# Fitting a nanobody to a plasmid stabilization protein

A surface that mixes hydrophobic and charged side chains poses a chemical problem: a binder must cover the former without stripping water from the latter and leaving them unpaired. This site, formed mainly by two helices and a strand, belongs to a plasmid stabilization protein from Alphaproteobacteria. All structures and binding changes were computed, and none was checked by experiment.

Target sequence: MIVAFSPRSARDLEALADYIARDNPQRALSFIAELRDACMGLAEFPDRFPLSRVGREGTRQRIFGQYAIIYRVEGQTVRILQVIHAARLA

Starting nanobody: QVQLVESGGGLVQAGGSLRLSCAASGRTPRRIIVGWFRQAPGKEREFVAAILLRNGRTYYADSVKGRFTISRDNAKNTVYLQMNSLKPEDTAVYYCAALGFYTDSSGPLILDVYWGQGTQVTVSS

Computed backbone of the complex, before any changes:
């Protein structure tokens, strides 16, 4: 399976990098790389994480740190739709 | 497919200056962050400076603030590290790294981290 980032998720990642870099630029790079790896890991067993109330039916969420990766399985592609603060799922 | 190439390293006396360049060869990704890191023999790689390409904000390690300046030339897709007032403790291999999105003309957006091969900076006393 292939993992692909939507335009919205790319914008979310840019904003997240900017936010973290204000206080810790090295951590901005390292955290975004860790988050990318968590996204890429969804190519294996992508149904193992729960369904999300964010987005369309069939959208799933993976919590990573204080953030949630919102994604959907579309054929042979795992599409990363958004990256949002996990508190917004409550 | 994407390669970062550093240049501008060399031998310089303490108090001198060097300018490092980081350019992409081949297909150029849409970069989010470009950073400089350095590694001296027997030490761990440490952060030096970064630039967020969307808005141009810059960040520096405390050890280089006031002496090093990171900048960019959007027309050349090149990021620079101007190093002034160099000290022997700045001696290291300097690496650039970029976090960015890549796609071919019909493929999906792929987020990845790209590293250069490094350029040696040696500061003699």
């Amino acid at each position: 399976m292939i993992v692909a980032f939507s335009p919205r998720s790319a914008r979310d990642l840019e904003a997240l990098a900017d936010y973290i870099a204000r206080d810790n630029p090295q951590r901005a790079l390292s955290f975004i790389a860790e988050l990318r790896d968590a996204c890429m890991g969804l190519a294996e067993f992508p149904d193992r994480f729960p369904l999300s109330r964010v987005g369309r039916e069939g959208t799933r969420q993976r919590i990573f740190g204080q953030y949630a990766i919102i994604y959907r399985v579309e054929g042979q592609t795992v599409r990363i739709l958004q990256v949002i603060h996990a508190a917004r799922l409550a | 497919q994407v390669q970062l190439v550093e240049s501008g390293g060399g031998l310089v006396q303490a108090g001198g200056s060097l300018r490092l360049s980081c350019a992409a060869s081949g297909r150029t990704p849409r970069r989010i962050i470009v950073g400089w890191f350095r590694q001296a023999p027997g030490k761990e790689r440490e952060f030096v400076a970064a630039i967020l390409l969307r808005n141009g904000r810059t960040y520096y390690a405390d050890s280089v603030k006031g002496r090093f300046t990171i900048s960019r030339d959007n027309a050349k897709n090149t990021v620079y590290l101007q190093m002034n007032s160099l000290k022997p403790e700045d001696t290291a291999v300097y690496y650039c790294a970029a976090l960015g999105f890549y796609t071919d003309s019909s493929g999906p957006l792929i987020l990845d981290v790209y590293w250069g091969q490094g350029t040696q900076v040696t500061v003699s006393s």

Numbering is sequential along each chain and follows no antibody scheme. The starting design was the first lead. Its CDR1 loop met target Glu14 and Leu29, CDR2 lay along target Asp18 to Pro25, and CDR3 spanned target Phe5 to Arg36.

## Trial 1: Gly107→Ser/Pro108→Asn/Ile110→Glu

Here Gly107→Ser/Pro108→Asn/Ile110→Glu kept predicted binding steady. Proline had rested on target Ala4, whereas asparagine only grazed target Ile2 and Ala4. Neither serine nor glutamate found a lasting partner, suggesting that this stretch of CDR3 contributed little.

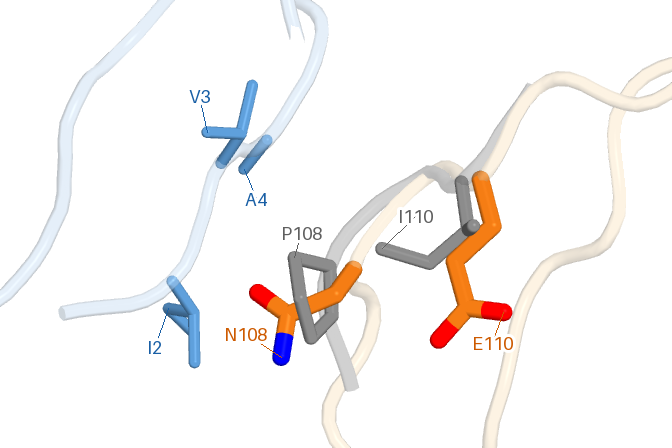
Pro108→Asn/Ile110→Glu beside target Ile2, Val3 and Ala4, with old side chains gray, new ones orange and target residues blue. Each close-up shows one of several predicted models, with close polar atoms joined by dashes; the text goes by what most predictions agree on, which may be fewer bonds.

## Trial 2: Pro108→Ile/Asp112→Glu

Pro108→Ile/Asp112→Glu rendered the modelled binder neither more nor less sticky. Isoleucine took over proline's contact with target Ala4. Glutamate kept aspartate's charge but lost its salt bridge to target Arg36, while binder Val113 settled against target Ala33.

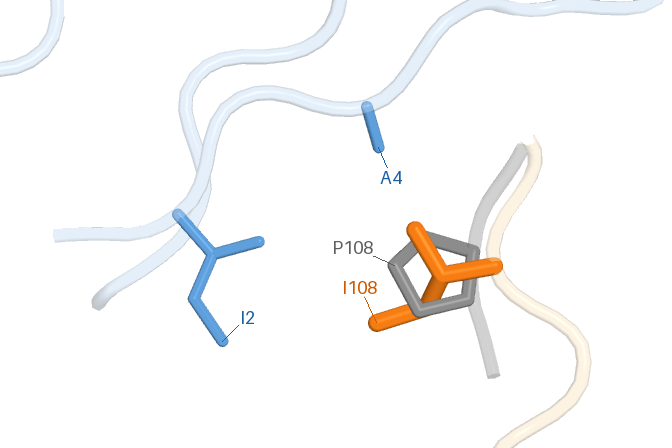
Pro108→Ile beside target Ile2 and Ala4.

## Trial 3: Arg30→Ser/Leu52→Ile/Val113→Ala

Against the current lead, Arg30→Ser/Leu52→Ile/Val113→Ala was predicted to bind more weakly. Arginine had paired with target Glu14, leucine had leaned on target Asp18, and valine had skimmed target Ala33 and Arg36. The variant could not be placed reliably, leaving the cause unresolved.

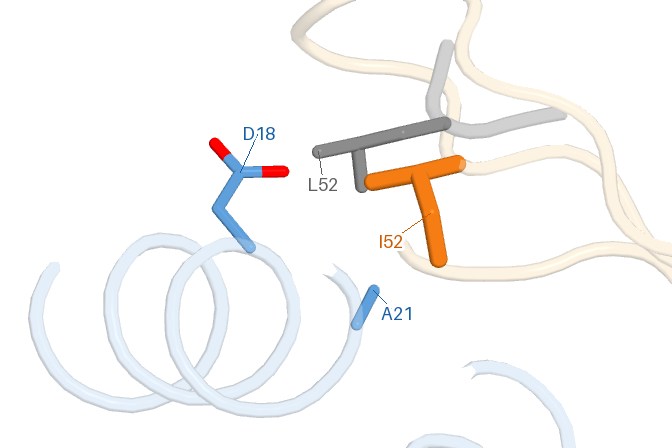
Leu52→Ile beside target Asp18 and Ala21.

## Trial 4: Arg30→Ile/Arg31→Phe/Leu52→Val

Arg30→Ile/Arg31→Phe/Leu52→Val left computed binding about level. Valine preserved leucine's contact with target Asp18, and binder position 31 remained unengaged. Isoleucine gave up the salt bridge to target Glu14, which seemed dispensable in this setting.

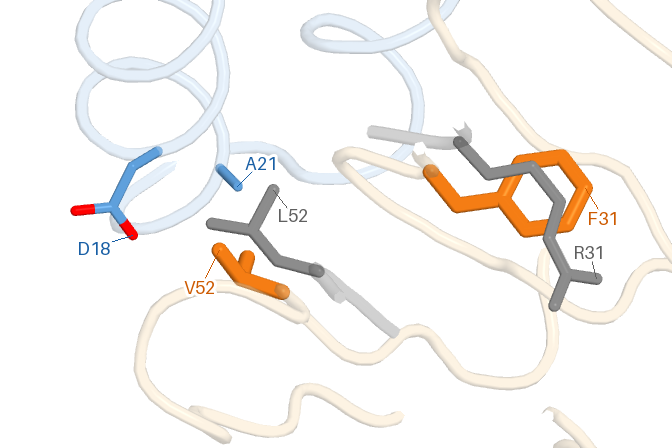
Arg31→Phe/Leu52→Val with target Asp18 and Ala21.

## Trial 5: Tyr59→Asn/Leu99→Val/Asp112→Ala

Tyr59→Asn/Leu99→Val/Asp112→Ala made little difference to predicted stickiness. Asparagine kept tyrosine's contact with target Pro25 but not Ala21, which binder Leu52 and Arg57 now covered. Valine met target Leu29 as well as Ile32, and alanine surrendered the bridge to target Arg36. Gains and losses may have cancelled.

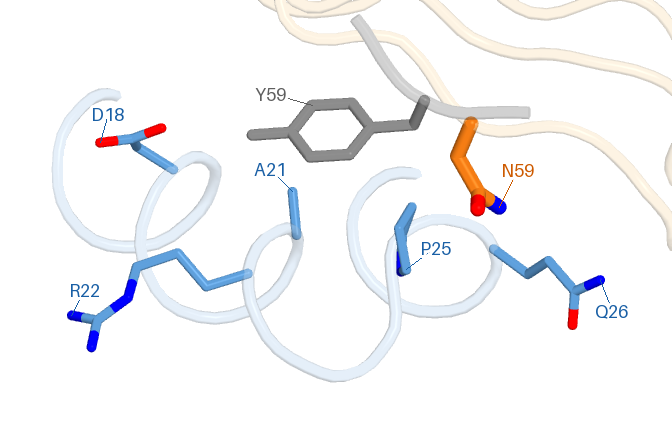
Tyr59→Asn beside target Ala21 and Pro25.

## Trial 6: Ile33→Leu/Pro108→Lys

Ile33→Leu/Pro108→Lys roughly matched the current lead in predicted affinity. Leucine added target Ala28 to the existing Leu29 contact. Lysine reached beyond target Ala4 to Ile2 and hydrogen-bonded to target Thr77, but binder Asn55 lost its bond to target Asp18. The added contacts brought no net benefit.

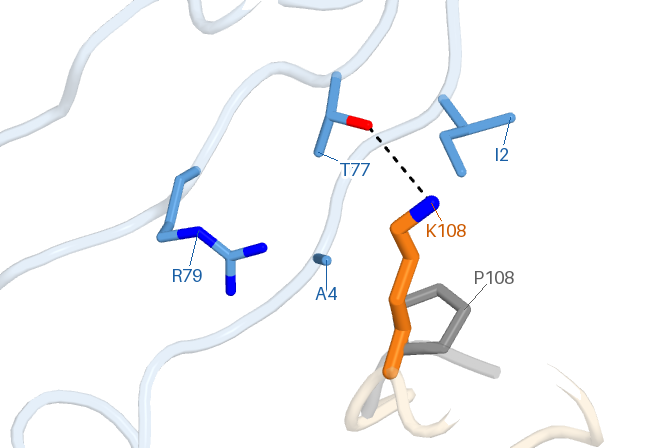
Pro108→Lys beside target Ile2, Ala4 and Thr77.

## Trial 7: Ile33→Thr/Leu111→Phe

Here Ile33→Thr/Leu111→Phe lowered predicted binding. Isoleucine had covered target Leu29, and leucine had lain against target Phe5 and Arg36. No trustworthy arrangement emerged for the variant, so added polarity and added bulk both remained possible causes.

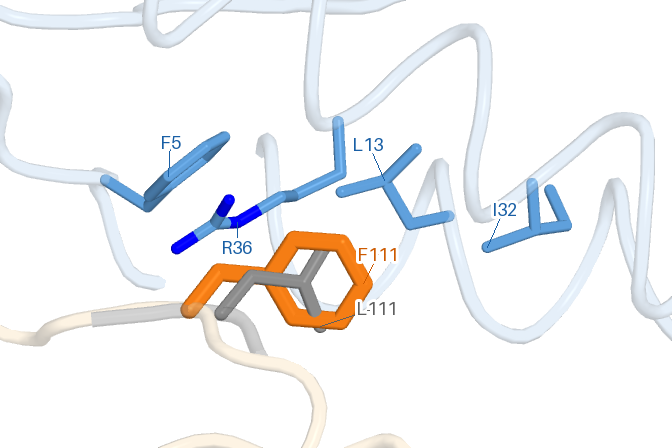
Leu111→Phe beside target Phe5, Leu13, Ile32 and Arg36.

## Trial 8: Ile32→Phe/Arg54→Tyr/Asp112→Glu

Ile32→Phe/Arg54→Tyr/Asp112→Glu left the modelled binder about as sticky as before. Phenylalanine, like isoleucine, rested on target Glu14. Tyrosine pressed on that residue and hydrogen-bonded to its backbone, where arginine had made only glancing contact. Glutamate again failed to bridge to target Arg36.

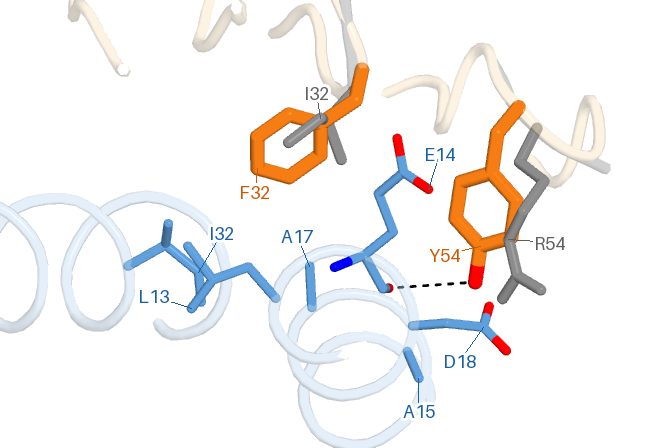
Ile32→Phe/Arg54→Tyr beside target Leu13, Glu14 and Asp18.

## Trial 9: Arg54→His/Leu109→Met/Asp112→Tyr

Compared with the current lead, Arg54→His/Leu109→Met/Asp112→Tyr was computed to be about equivalent. Histidine gained a hydrogen bond to target Asp18, while tyrosine forfeited the bridge to target Arg36. Methionine lost leucine's packing against target Phe5 but retained the backbone hydrogen bond to it.

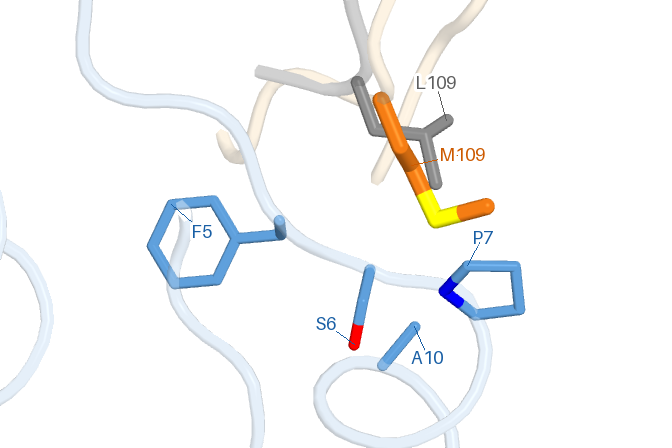
Leu109→Met beside target Phe5, Pro7 and Ala10.

## Trial 10: Tyr59→Gly/Asp112→Gly/Val113→Met

Tyr59→Gly/Asp112→Gly/Val113→Met raised predicted binding greatly and became the current lead. The glycines gave up packing against target Ala21 and Pro25 and the bridge to target Arg36. Methionine, like valine, only brushed the target.

Elsewhere, binder Ile33 gained target Ala28, and binder Leu52 and Arg57 gained target Ala21. The same gains had accompanied no improvement in trial 5, so contacts alone did not explain this result.

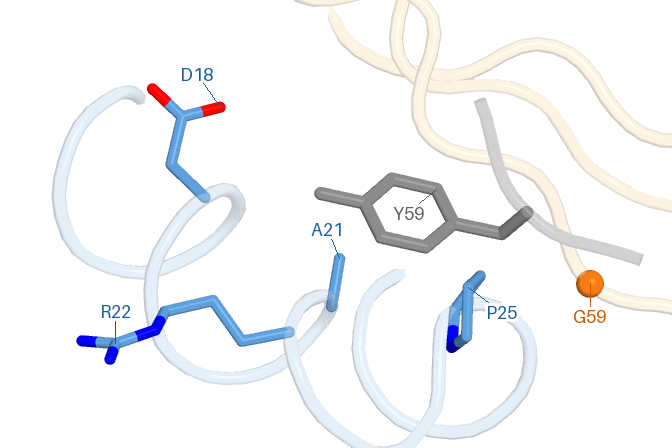
Tyr59→Gly beside target Ala21, Arg22 and Pro25.

## Trial 11: Arg30→Ile/Gly59→Tyr

Arg30→Ile/Gly59→Tyr rendered the modelled binder far less sticky. Tyrosine covered target Ala21, Arg22 and Pro25, where glycine had offered little. However, salt bridges from binder Arg30 to target Glu14 and binder Arg54 to target Asp18 vanished. Ile30 and Tyr59 had coexisted harmlessly in the binder of trial 4, so the penalty probably depended on the surrounding sequence.

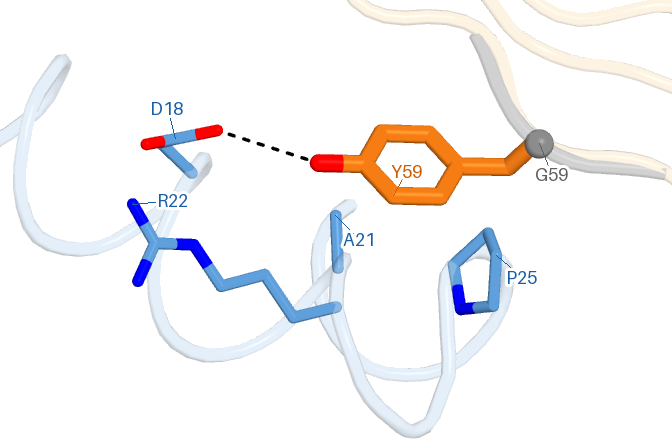
Gly59→Tyr beside target Ala21, Arg22 and Pro25, with the old binder laid onto the new pose.

## Trial 12: Leu99→Ala/Met113→Val

Leu99→Ala/Met113→Val was predicted to bind more strongly than the current lead and replaced it. Alanine kept leucine's contact with target Ile32 but released target Leu29 and Ala33. Valine took up target Ala33, where methionine had been loosely engaged, and binder Leu111 reached target Ile32. Smaller side chains may have seated CDR3 better, though neither replacement was tested alone.

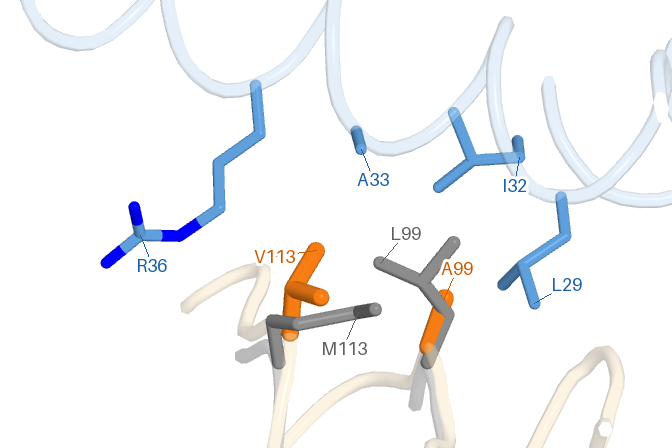
Leu99→Ala/Met113→Val beside target Leu29, Ile32 and Ala33.

## Trial 13: Leu52→Ser/Leu109→Trp/Gly112→Asp

Here Leu52→Ser/Leu109→Trp/Gly112→Asp held predicted binding steady. Serine largely withdrew from target Ala17, Asp18 and Ala21. Tryptophan kept leucine's hold on target Phe5 and added target Ala10, while aspartate restored the bridge to target Arg36, perhaps offsetting that withdrawal.

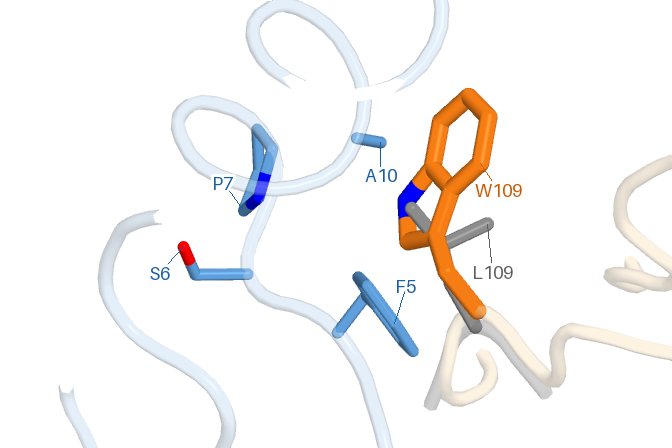
Leu109→Trp beside target Phe5 and Ala10.

## Trial 14: Ile33→Asn/Ile110→Tyr

Ile33→Asn/Ile110→Tyr made the binder much less sticky in the prediction. Binder position 110 stayed peripheral. Binder Ile33 had covered target Ala28 and Leu29; asparagine bonded to the former's backbone and still met the latter. Placing an amide against this hydrophobic patch plausibly cost more in lost hydration than the bond repaid.

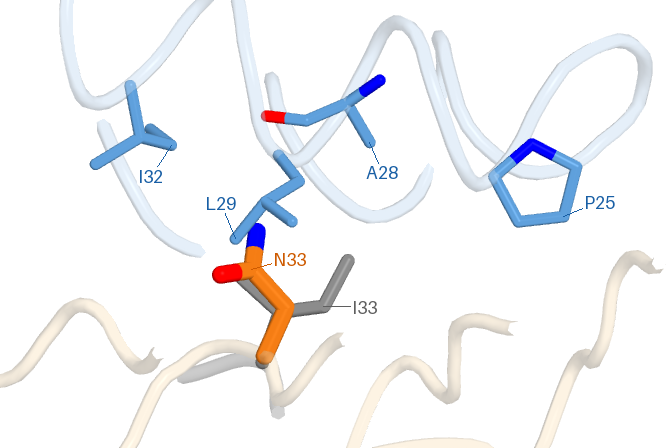
Ile33→Asn beside target Ala28 and Leu29.

## Trial 15: Arg54→Pro/Gly59→Ala/Leu109→Tyr

Against the current lead, Arg54→Pro/Gly59→Ala/Leu109→Tyr had similar computed affinity. Proline met target Glu14 where arginine had been unengaged, and alanine firmed up contact with target Pro25. Tyrosine preserved the interactions with target Phe5 and added target Pro7, but binder Ile33 slipped off target Leu29.

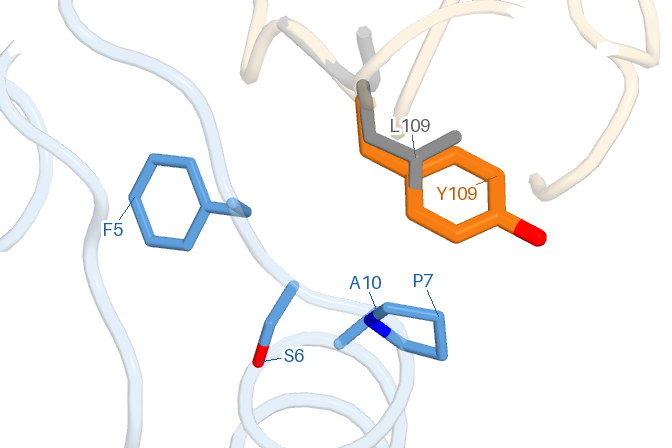
Leu109→Tyr beside target Phe5 and Pro7.

## Trial 16: Leu109→Ala/Leu111→Phe

Leu109→Ala/Leu111→Phe lowered predicted binding sharply. Alanine lost both close packing and the backbone hydrogen bond with target Phe5, suggesting that a substantial side chain helped hold the backbone there. Phenylalanine kept leucine's partners, but it had also featured in the decline of trial 7 and could have contributed.

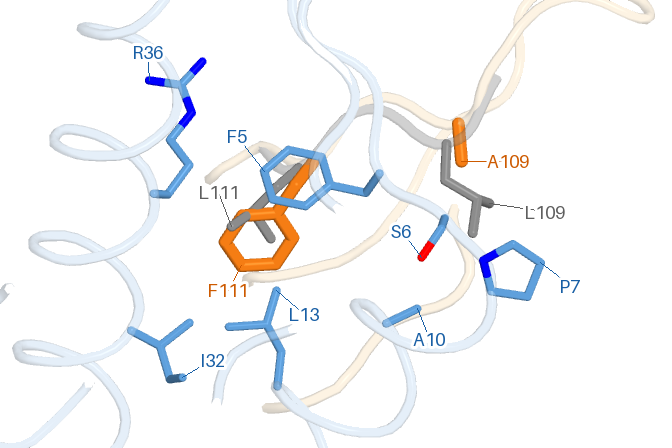
Leu109→Ala/Leu111→Phe beside target Phe5, Leu13, Ile32 and Arg36.

## Trial 17: Ile32→Gly/Arg57→Asp/Gly59→Asp

Ile32→Gly/Arg57→Asp/Gly59→Asp left the modelled binder far less sticky. Isoleucine had contacted target Glu14 and Ile32, arginine had paired with target Asp18, and glycine had grazed target Pro25. The new geometry was too uncertain to interpret, though lost packing and repulsion from target Asp18 were plausible causes.

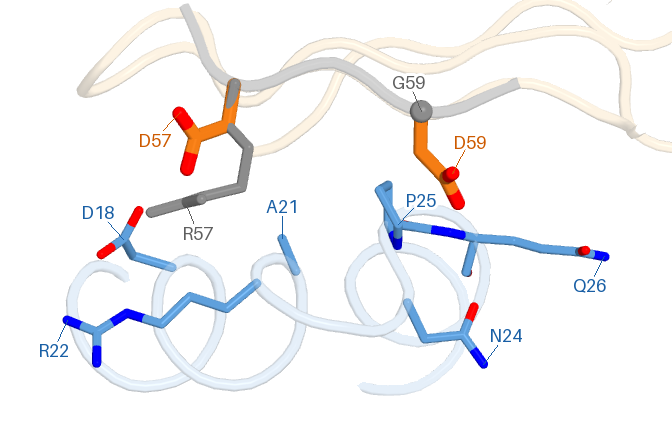
Arg57→Asp/Gly59→Asp beside target Asp18, Arg22 and Pro25, with the variant laid onto the earlier pose.

## Trial 18: Asn55→Ser/Gly59→Tyr

Asn55→Ser/Gly59→Tyr surpassed the current lead in predicted affinity and was carried forward. Serine kept asparagine's hydrogen bond to target Asp18. Unlike glycine, tyrosine spread across target Ala21, Arg22 and Pro25, while binder Arg57 lost its packing and salt bridge. The contrast with trial 11 suggested that the ring's value depended on context, which here included binder Arg30, Ser55, Ala99 and Val113.

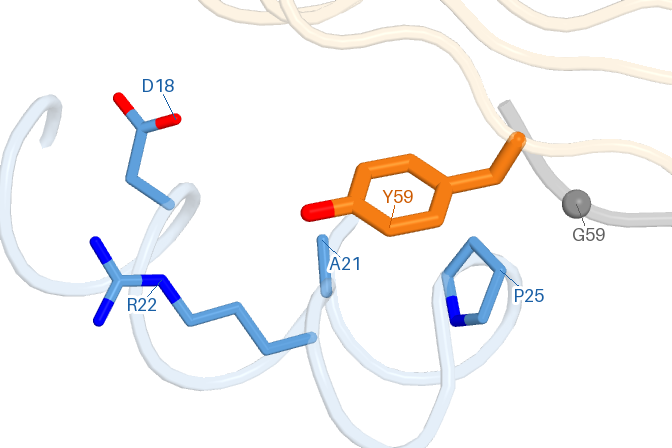
Gly59→Tyr beside target Ala21, Arg22 and Pro25.

## Trial 19: Ala99→Pro/Val113→Ala

Here Ala99→Pro/Val113→Ala reduced predicted binding. Proline touched target Leu29 in addition to Ile32, but alanine lost valine's contact with target Ala33, and binder Leu111 left target Leu13. Either the lost packing or proline's constrained backbone could have been responsible.

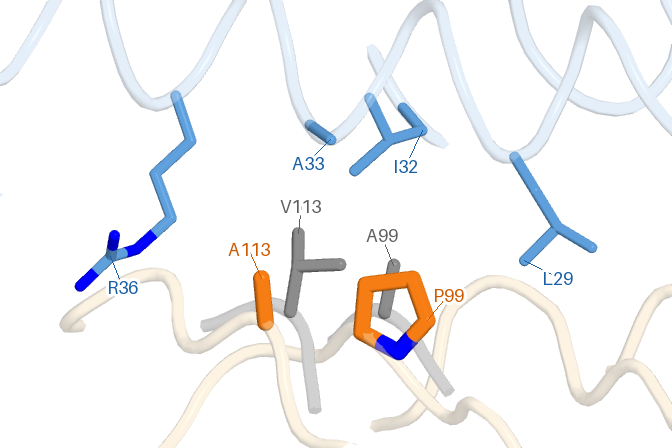
Ala99→Pro/Val113→Ala beside target Leu29, Ile32 and Ala33.

## The resulting design: Asn55→Ser/Leu99→Ala/Asp112→Gly

The best design came from trial 18 and was predicted to bind far better than the start, with a confidently modelled interface. Binder Tyr59 and Val113 had both been replaced and later restored.

Final sequence: QVQLVESGGGLVQAGGSLRLSCAASGRTPRRIIVGWFRQAPGKEREFVAAILLRSGRTYYADSVKGRFTISRDNAKNTVYLQMNSLKPEDTAVYYCAAAGFYTDSSGPLILGVYWGQGTQVTVSS

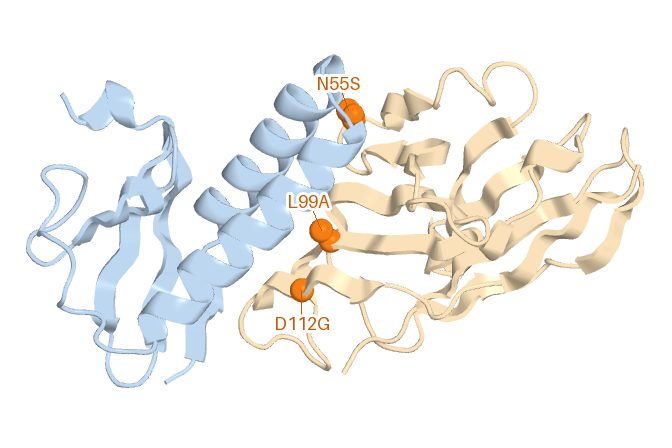
The final complex, with the target pale blue, the binder pale orange and side chains differing from the start as orange spheres.

## What this target wants from a binder

The predictions favored a well-fitted hydrophobic center: binder Ile33 against target Leu29, small Ala99 against target Ile32, Val113 against target Ala33, and Leu111 among target Phe5, Leu13 and Ile32. Binder position 109 accepted leucine, methionine or the aromatics tried, all preserving the backbone bond to target Phe5. Binder Phe37, Phe47 and Phe101 also supplied packing but were never varied.

Around this center, the favored design paired Arg30 with target Glu14, offered Ser55 to target Asp18, and laid Tyr59 across target Ala21 to Pro25, though that ring's benefit appeared conditional. Binder positions 54, 108 and 112 tolerated varied chemistry, and a salt bridge to target Arg36 was unnecessary.

The predictions disfavored binders with polar residues at 33, alanine at 109 or 113, phenylalanine at 111, proline at 99, or glycine at 32 together with aspartates at 57 and 59. Because every trial combined replacements, these warnings applied most firmly to the combinations tested.